# Mutating a nanobody against an AlpA family phage regulatory protein

The target is an AlpA family phage regulatory protein from Burkholderia.

Target sequence: MSSSQSIKGLRVPAVAEKLACSVRTVWHLAQNDPSFPKAVKLGARHTIFREDELDAWILARATPSRRS

Starting nanobody, numbered sequentially rather than by an antibody scheme: QVQLVESGGGLVQTGGSLRLSCAASGRTESISTIGWFRQAPGKEREFVSSINWKDGRTFYANSVKGRFTISRDNAKNTVYLQMNSLKAEDTAVYYCAALARYITPSGKYGLEVYWGQGTQVTVSS

Computed backbone of the complex, before any changes:
Amino acid sequence: MSSSQSIKGLRVPAVAEKLACSVRTVWHLAQNDPSFPKAVKLGARHTIFREDELDAWILARATPSRRS
Amino acid sequence: QVQLVESGGGLVQTGGSLRLSCAASGRTESISTIGWFRQAPGKEREFVSSINWKDGRTFYANSVKGRFTISRDNAKNTVYLQMNSLKAEDTAVYYCAALARYITPSGKYGLEVYWGQGTQVTVSS
Repeated sequence: MSSSQSIKGLRVPAVAEKLACSVRTVWHLAQNDPSFPKAVKLGARHTIFREDELDAWILARATPSRRS
Repeated sequence: QVQLVESGGGLVQTGGSLRLSCAASGRTESISTIGWFRQAPGKEREFVSSINWKDGRTFYANSVKGRFTISRDNAKNTVYLQMNSLKAEDTAVYYCAALARYITPSGKYGLEVYWGQGTQVTVSS
């Protein structure tokens, strides 16, 4: 019994798919939104974003339940 | 697909402490991250803290760093927010929220946020 506890890194196209937006929008957020997760550089041409940070960012932007 | 129930709110003096609990039920294996928000009267909801379900990595809003600690009981589907050094500006309804995967009957896959009902925290001077 076990599941991996690895932290998944997503390249920008996968980030765009997760956020339902364009690749251009992902770069815009990464460059201009101070709350957006910081890129992880694995080399000169390898940029990823941690999925756990993206999920936390998505949650932080969530709209609360309809107010009663 | 996921239900969340908060508890532990109440009245506390400035400088005091409270511990909030959030019990998750349903398809808890689908949770990616879970955390706390708060909303003071007349203000927008704000993020407080979150913890990743699998690896336990934590995140905090700057306004609560060093004072609040989020944790998860490995044996239970319960997340805690330990709130220390409370200030009047911490007065709010605190909501538990979880980001989880859902699967429709047609097998479609997506992400959804599930919310608890909220628990009131009041910090008196």

Every structure and every effect on binding described here is a computer prediction, not a measurement.

## 1. Ser32 to Leu

Problem: What happens when the nanobody's Ser32, in CDR1, is mutated to Leu?

Solution: The mutant outperforms the starting design in silico and becomes the baseline. The start has no reliable placement on the target, whereas the mutant finds one. Leu32 itself makes no consistent contact, so the contacts leave the gain unexplained.

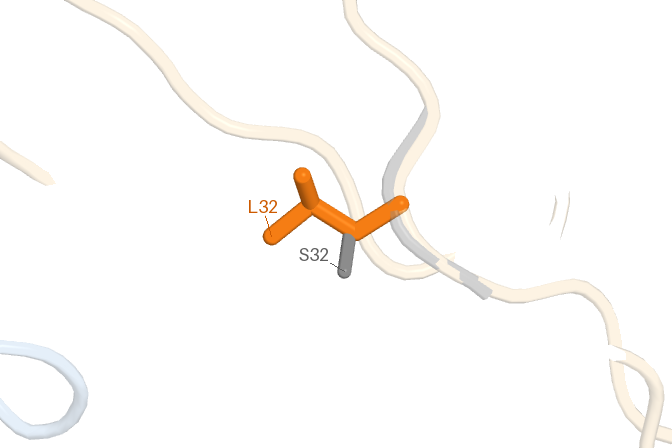
Ser32 to Leu, with the old binder overlaid on the new pose and no target residue near enough to draw; close-ups show old side chains gray, new ones orange and target residues blue. Each close-up shows one of several predicted models, with close polar atoms joined by dashes; the discussion ignores those that don't recur across predictions.

## 2. Gly35 to Asn

Problem: How does the nanobody respond to Asn in place of Gly35 in CDR1?

Solution: Predicted affinity decreases sharply. Gly35 just grazes the target's Leu59, and with Asn the complex can no longer be modelled with confidence. Glycine has no side chain, so it may be leaving room that Leu59 needs.

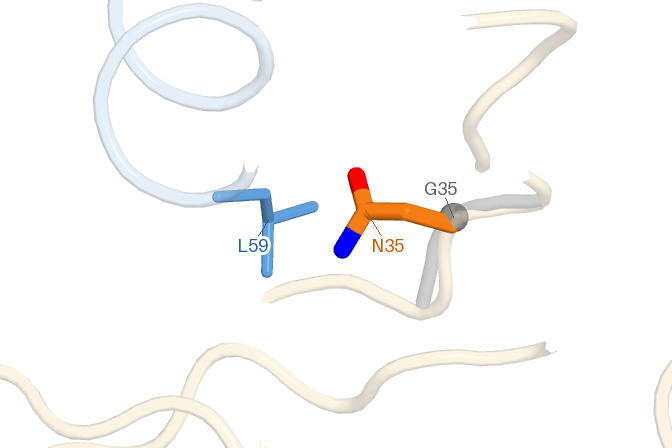
Gly35 to Asn, overlaid on the earlier pose beside target Leu59.

## 3. Gly35 to Ser

Problem: What about Ser at the same position?

Solution: This mutant is also far inferior by the score. The light touch on target Leu59 again gives way to an uncertain placement. Even a small side chain appears to be too much, or the backbone may need a shape that glycine allows.

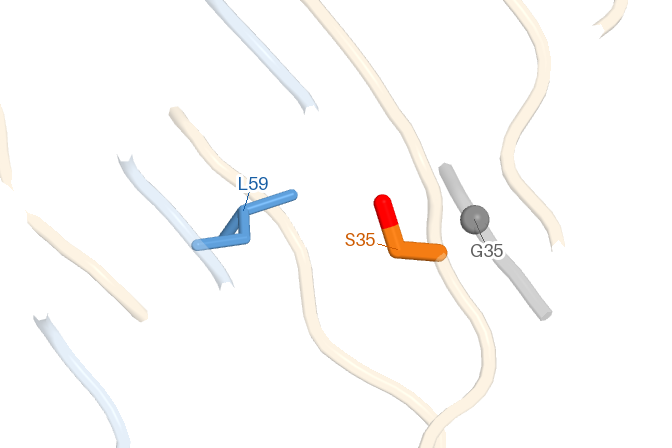
Gly35 to Ser, with target Leu59.

## 4. Glu112 to Leu

Problem: What follows from mutating Glu112 to Leu in the nanobody's CDR3?

Solution: Predicted affinity increases, and this mutant is the new baseline. Neither side chain holds a lasting contact, but the nanobody shifts on the target. Its Leu32 now rests against target Asp55, Thr33 against Leu59, and Arg45 against Pro64.

The nanobody's Thr33 loses its hydrogen bond to target Asp55, Phe47 leaves target Ala56, and Arg57 moves away from the like charge of target Lys8. The benefit seems indirect, perhaps arising from this repositioning.

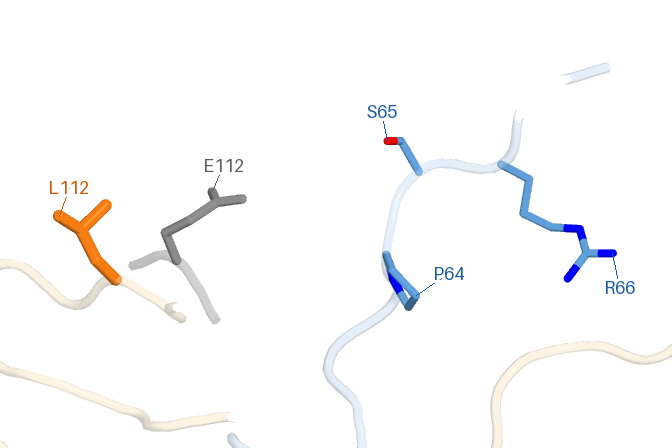
Glu112 to Leu, with target Pro64, Ser65 and Arg66.

## 5. Ser50 to Glu

Problem: How does Ser50 to Glu, in the nanobody's CDR2, fare?

Solution: It underperforms heavily in silico. Ser50 lightly brushes Ala56 and Leu59 on the target's helix, while the mutant has no dependable pose. A longer, charged side chain probably fits poorly against this nonpolar patch.

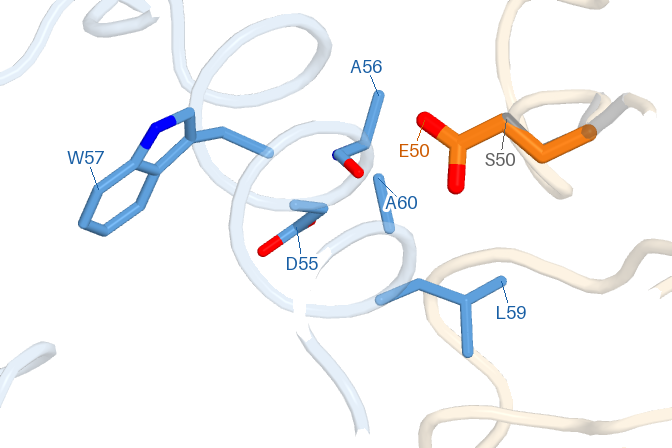
Ser50 to Glu, overlaid on the earlier pose with target Asp55, Ala56, Trp57, Leu59 and Ala60.

## 6. Phe59 to Val

Problem: What is the effect of mutating the nanobody's Phe59, in CDR2, to Val?

Solution: The result is a large decrease in predicted affinity. The Phe ring lies against target Glu53 and Ala56, and without it no convincing complex forms. Val is also hydrophobic but is likely too short to cover that stretch of helix.

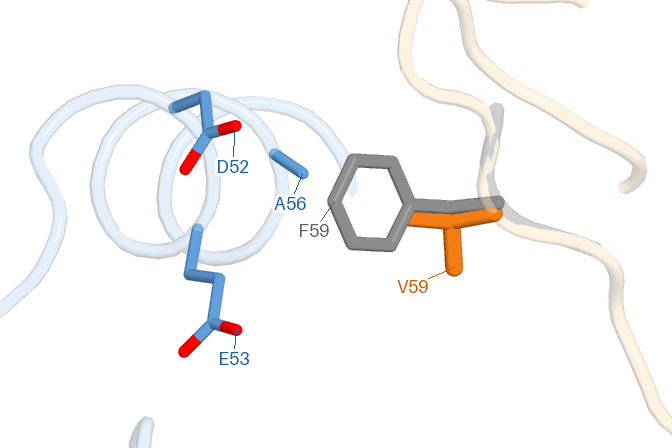
Phe59 to Val, overlaid on the earlier pose with target Asp52, Glu53 and Ala56.

## 7. Asn52 to Arg

Problem: How does Arg compare with Asn52 in the nanobody's CDR2?

Solution: By the score, Arg is far inferior. Asn52 sits against the target's Asp52, so a positive charge might seem a natural partner, yet the mutant cannot be placed reliably. The site may lack room for so long a side chain.

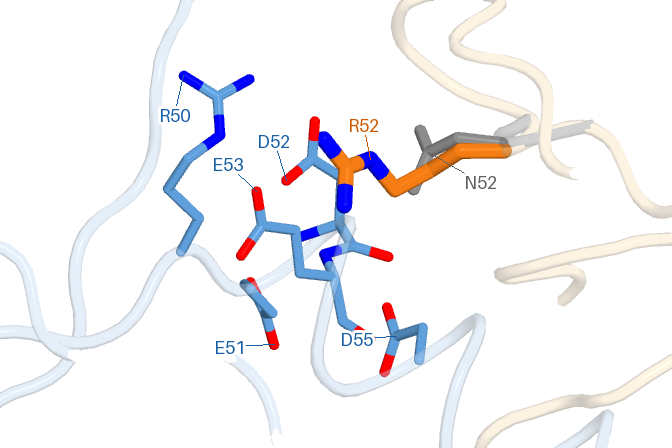
Asn52 to Arg, overlaid on the earlier pose with target Arg50, Glu51, Asp52, Glu53 and Asp55.

## 8. Leu99 to Tyr

Problem: What does Leu99 to Tyr do in the nanobody's CDR3?

Solution: Predicted affinity decreases steeply. Leu99 nestles among target Asp55, Ile58 and Leu59, whereas Tyr leaves the pose uncertain. This largely hydrophobic spot seems to suit the shape of Leu better than a broad ring.

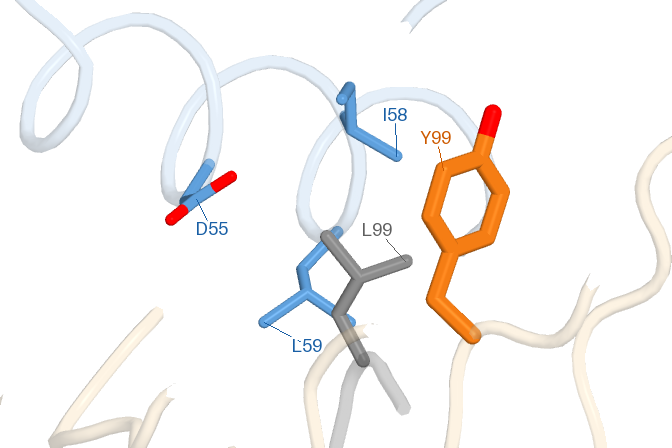
Leu99 to Tyr, with target Asp55, Ile58 and Leu59.

## 9. Ser50 to Pro

Problem: Returning to the nanobody's Ser50, what happens with Pro?

Solution: The mutant underperforms the baseline by a wide margin in silico. Ser's slight contact with target Ala56 and Leu59 is replaced by no trustworthy pose at all. Charge cannot be the cause this time; Pro restricts the backbone and removes a hydrogen-bond donor, which may distort the surface.

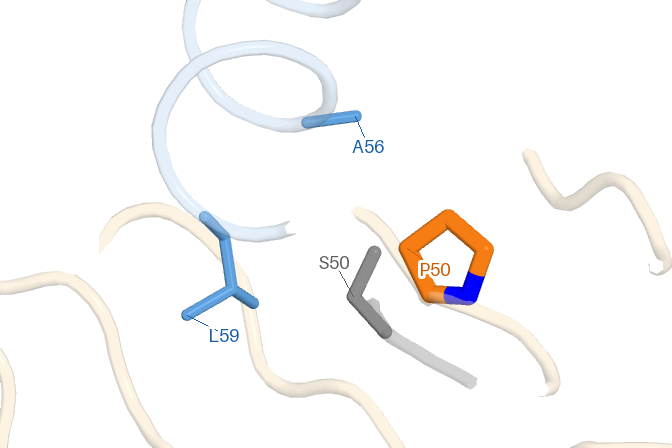
Ser50 to Pro, with target Ala56 and Leu59.

## 10. Asp55 to Tyr

Problem: What comes of mutating the nanobody's Asp55, in CDR2, to Tyr?

Solution: The mutant is superior by the score and takes over as the baseline. Asp forms a salt bridge with target Arg50 but also presses against the similarly charged target Asp52. Tyr instead lies along target Ser6 and Ile7 and hydrogen-bonds to the Ser6 backbone. Relief of repulsion and new packing plausibly outweigh the lost salt bridge.

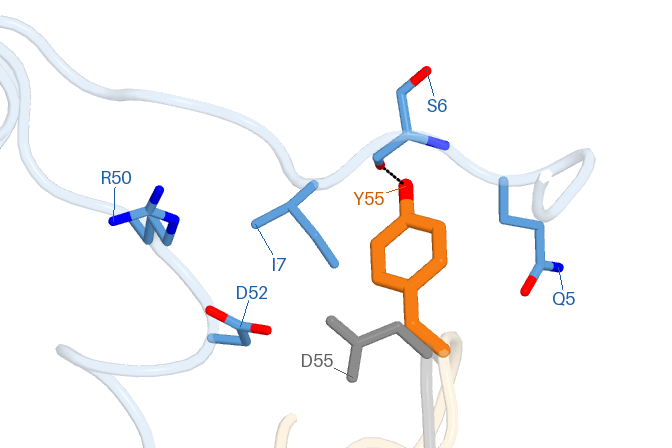
Asp55 to Tyr, with target Gln5, Ser6, Ile7, Arg50 and Asp52.

## 11. Tyr55 to His

Problem: How does His compare with the nanobody's new Tyr55?

Solution: Predicted affinity is essentially unchanged, and Tyr stays. His gives up target Ser6 and Ile7 to touch and hydrogen-bond with target Asp52. One set of contacts apparently substitutes for the other.

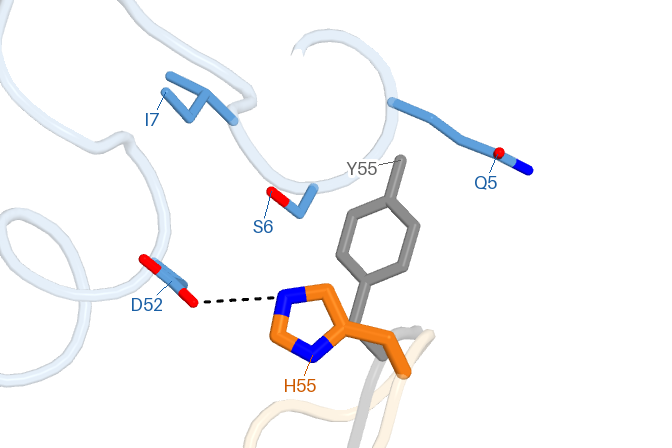
Tyr55 to His, with target Gln5, Ser6, Ile7 and Asp52.

## 12. Arg57 to Gln

Problem: What happens when Arg57 in the nanobody's CDR2 becomes Gln?

Solution: Predicted affinity decreases. Arg57 leans on target Glu53 and forms salt bridges with both Asp52 and Glu53, though it also lies near the target's positive Arg50. Neutral Gln merely rests against Asp52. The salt bridges seem worth more than the repulsion costs.

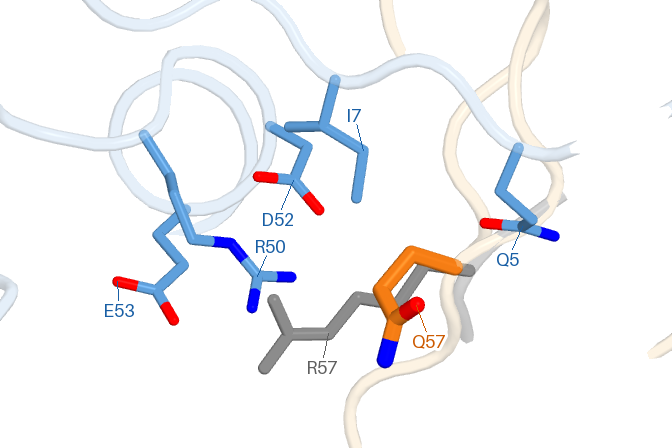
Arg57 to Gln, with target Gln5, Ile7, Arg50, Asp52 and Glu53.

## 13. Lys54 to Arg

Problem: What is the outcome of Lys54 to Arg in the nanobody's CDR2?

Solution: The mutant ties with the baseline in silico, so Lys remains. The charge is preserved and neither side chain engages the target consistently. Elsewhere, the nanobody's Arg101 approaches the like charge of target Lys18, with no evident net cost.

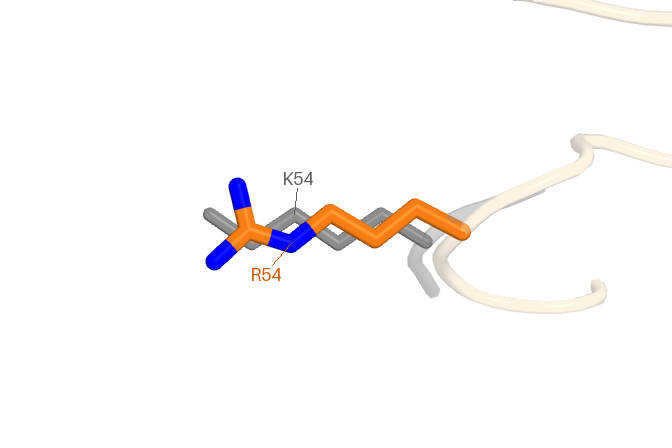
Lys54 to Arg, with no target residue near enough to draw.

## 14. Leu32 to Arg

Problem: Back in CDR1, how does the nanobody's Leu32 compare with Arg?

Solution: The two are about level by the score, and Leu is kept. Arg retains the packing against target Asp55 and adds salt bridges to it and to Glu51. However, both Arg32 and the nanobody's Arg101 now lie near target Lys18, and the nanobody's Asn52 loses contact with target Asp52. These gains and losses may cancel.

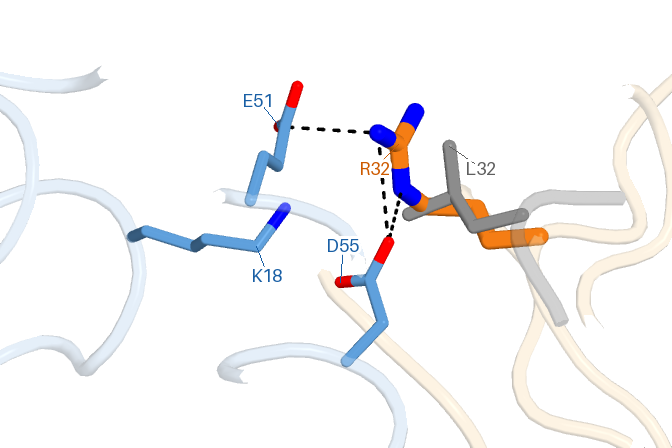
Leu32 to Arg, with target Lys18, Glu51 and Asp55.

## 15. Tyr55 to Phe

Problem: What if the nanobody's Tyr55 loses its hydroxyl and becomes Phe?

Solution: Predicted affinity holds roughly steady, leaving the baseline as it is. Phe rests against target Gln5 instead of Ser6 and Ile7, and the hydrogen bond disappears. That bond thus looks dispensable. Tyr, His and Phe all offer a ring without a negative charge, which may be what matters.

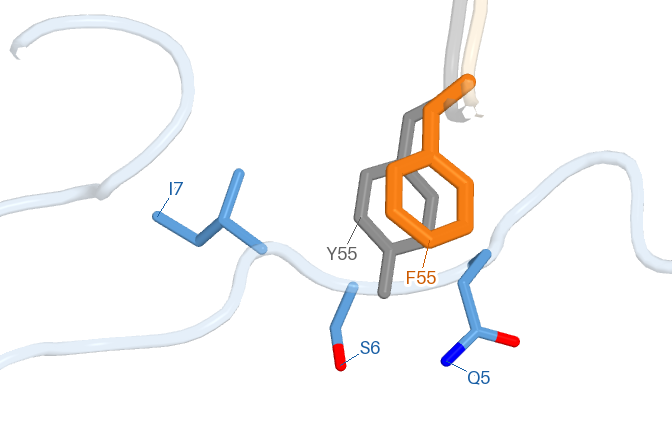
Tyr55 to Phe, with target Gln5, Ser6 and Ile7.

## 16. Gly35 to Leu

Problem: How does a hydrophobic Leu fare in place of the nanobody's Gly35?

Solution: It underperforms drastically in silico. Leu might be expected to pair with the target Leu59 that glycine skims, but no credible pose emerges. Polarity alone therefore seems not to explain the Asn and Ser results.

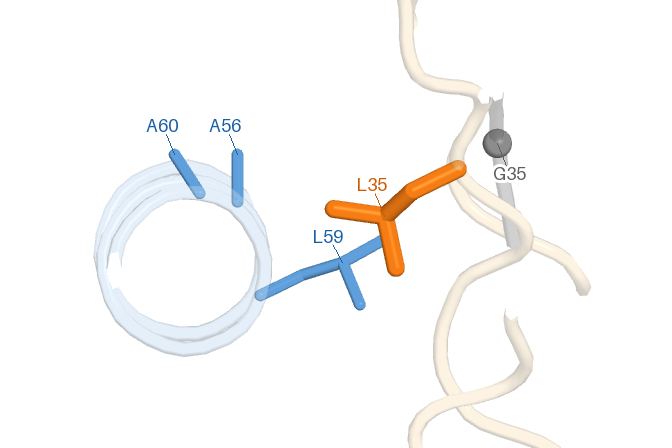
Gly35 to Leu, overlaid on the earlier pose with target Ala56, Leu59 and Ala60.

## 17. Leu99 to Ile

Problem: What happens when the nanobody's Leu99 is exchanged for its isomer, Ile?

Solution: Predicted affinity decreases greatly. Ile still meets target Asp55, Ile58 and Leu59, and the nanobody's Leu111 even gains contact with Ile58, so the contacts do not account for the drop. Ile branches closer to the backbone, and, as with Tyr, the altered shape may fit less well.

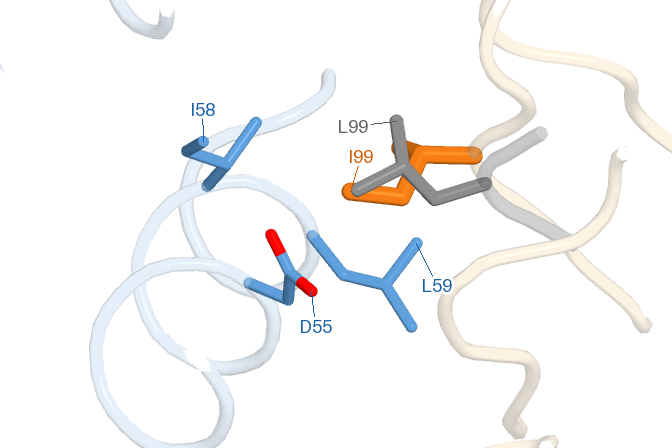
Leu99 to Ile, with target Asp55, Ile58 and Leu59.

## 18. Gly35 to Trp

Problem: What does Trp do in place of the nanobody's Gly35?

Solution: The mutant is far inferior by the score. Glycine's faint contact with target Leu59 once more gives way to an unreliable pose. Small, polar, aliphatic and aromatic replacements all do this, suggesting that the position has no room for a side chain.

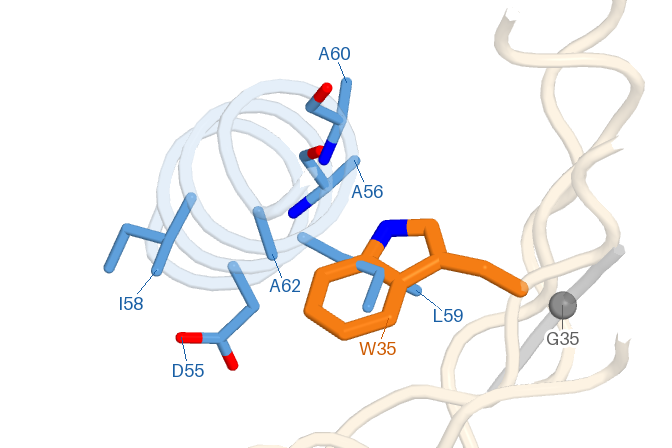
Gly35 to Trp, overlaid on the earlier pose with target Asp55, Ala56, Ile58, Leu59, Ala60 and Ala62.

## The resulting design

The best design carries Ser32 to Leu, Glu112 to Leu and Asp55 to Tyr. It far outperforms the start in silico, although its predicted interface is only moderately confident.

Final sequence: QVQLVESGGGLVQTGGSLRLSCAASGRTESILTIGWFRQAPGKEREFVSSINWKYGRTFYANSVKGRFTISRDNAKNTVYLQMNSLKAEDTAVYYCAALARYITPSGKYGLLVYWGQGTQVTVSS

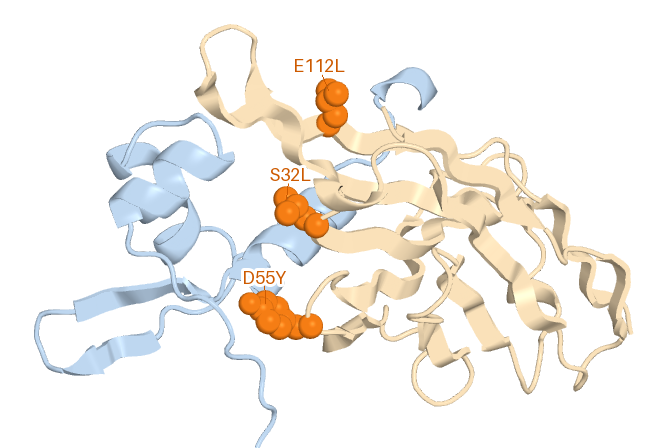
The whole final complex, with the target pale blue, the nanobody pale orange and side chains that differ from the start as orange spheres.

## What this target wants from a binder

The predictions favor a close, mostly hydrophobic fit around the target's helix from Asp52 to Ala60, centered on Leu59. The nanobody's Thr33, Phe37, Leu99 and Val113 surround that residue, while its Phe47 covers Ala60 and its Arg45 and Trp115 meet the following loop at Pro64. Of these, only Leu99 is tested by mutation, and Leu is strongly preferred to Tyr or Ile. Nearby, the nanobody does best with Gly35, a small Ser50 and a broad ring at Phe59.

At the helix's acidic end, the predictions favor Arg57 on the nanobody to pair with target Asp52 and Glu53, a compact Asn52, and a ring rather than Asp at position 55. Its position 32 accepts Leu or Arg, position 54 accepts Lys or Arg, and position 112 prefers Leu to Glu despite making no steady contact.

The changes to avoid in the nanobody, by these predictions, are adding a side chain at 35, placing Glu or Pro at 50 or Arg at 52, removing the charge at 57, shrinking Phe59 and reshaping Leu99.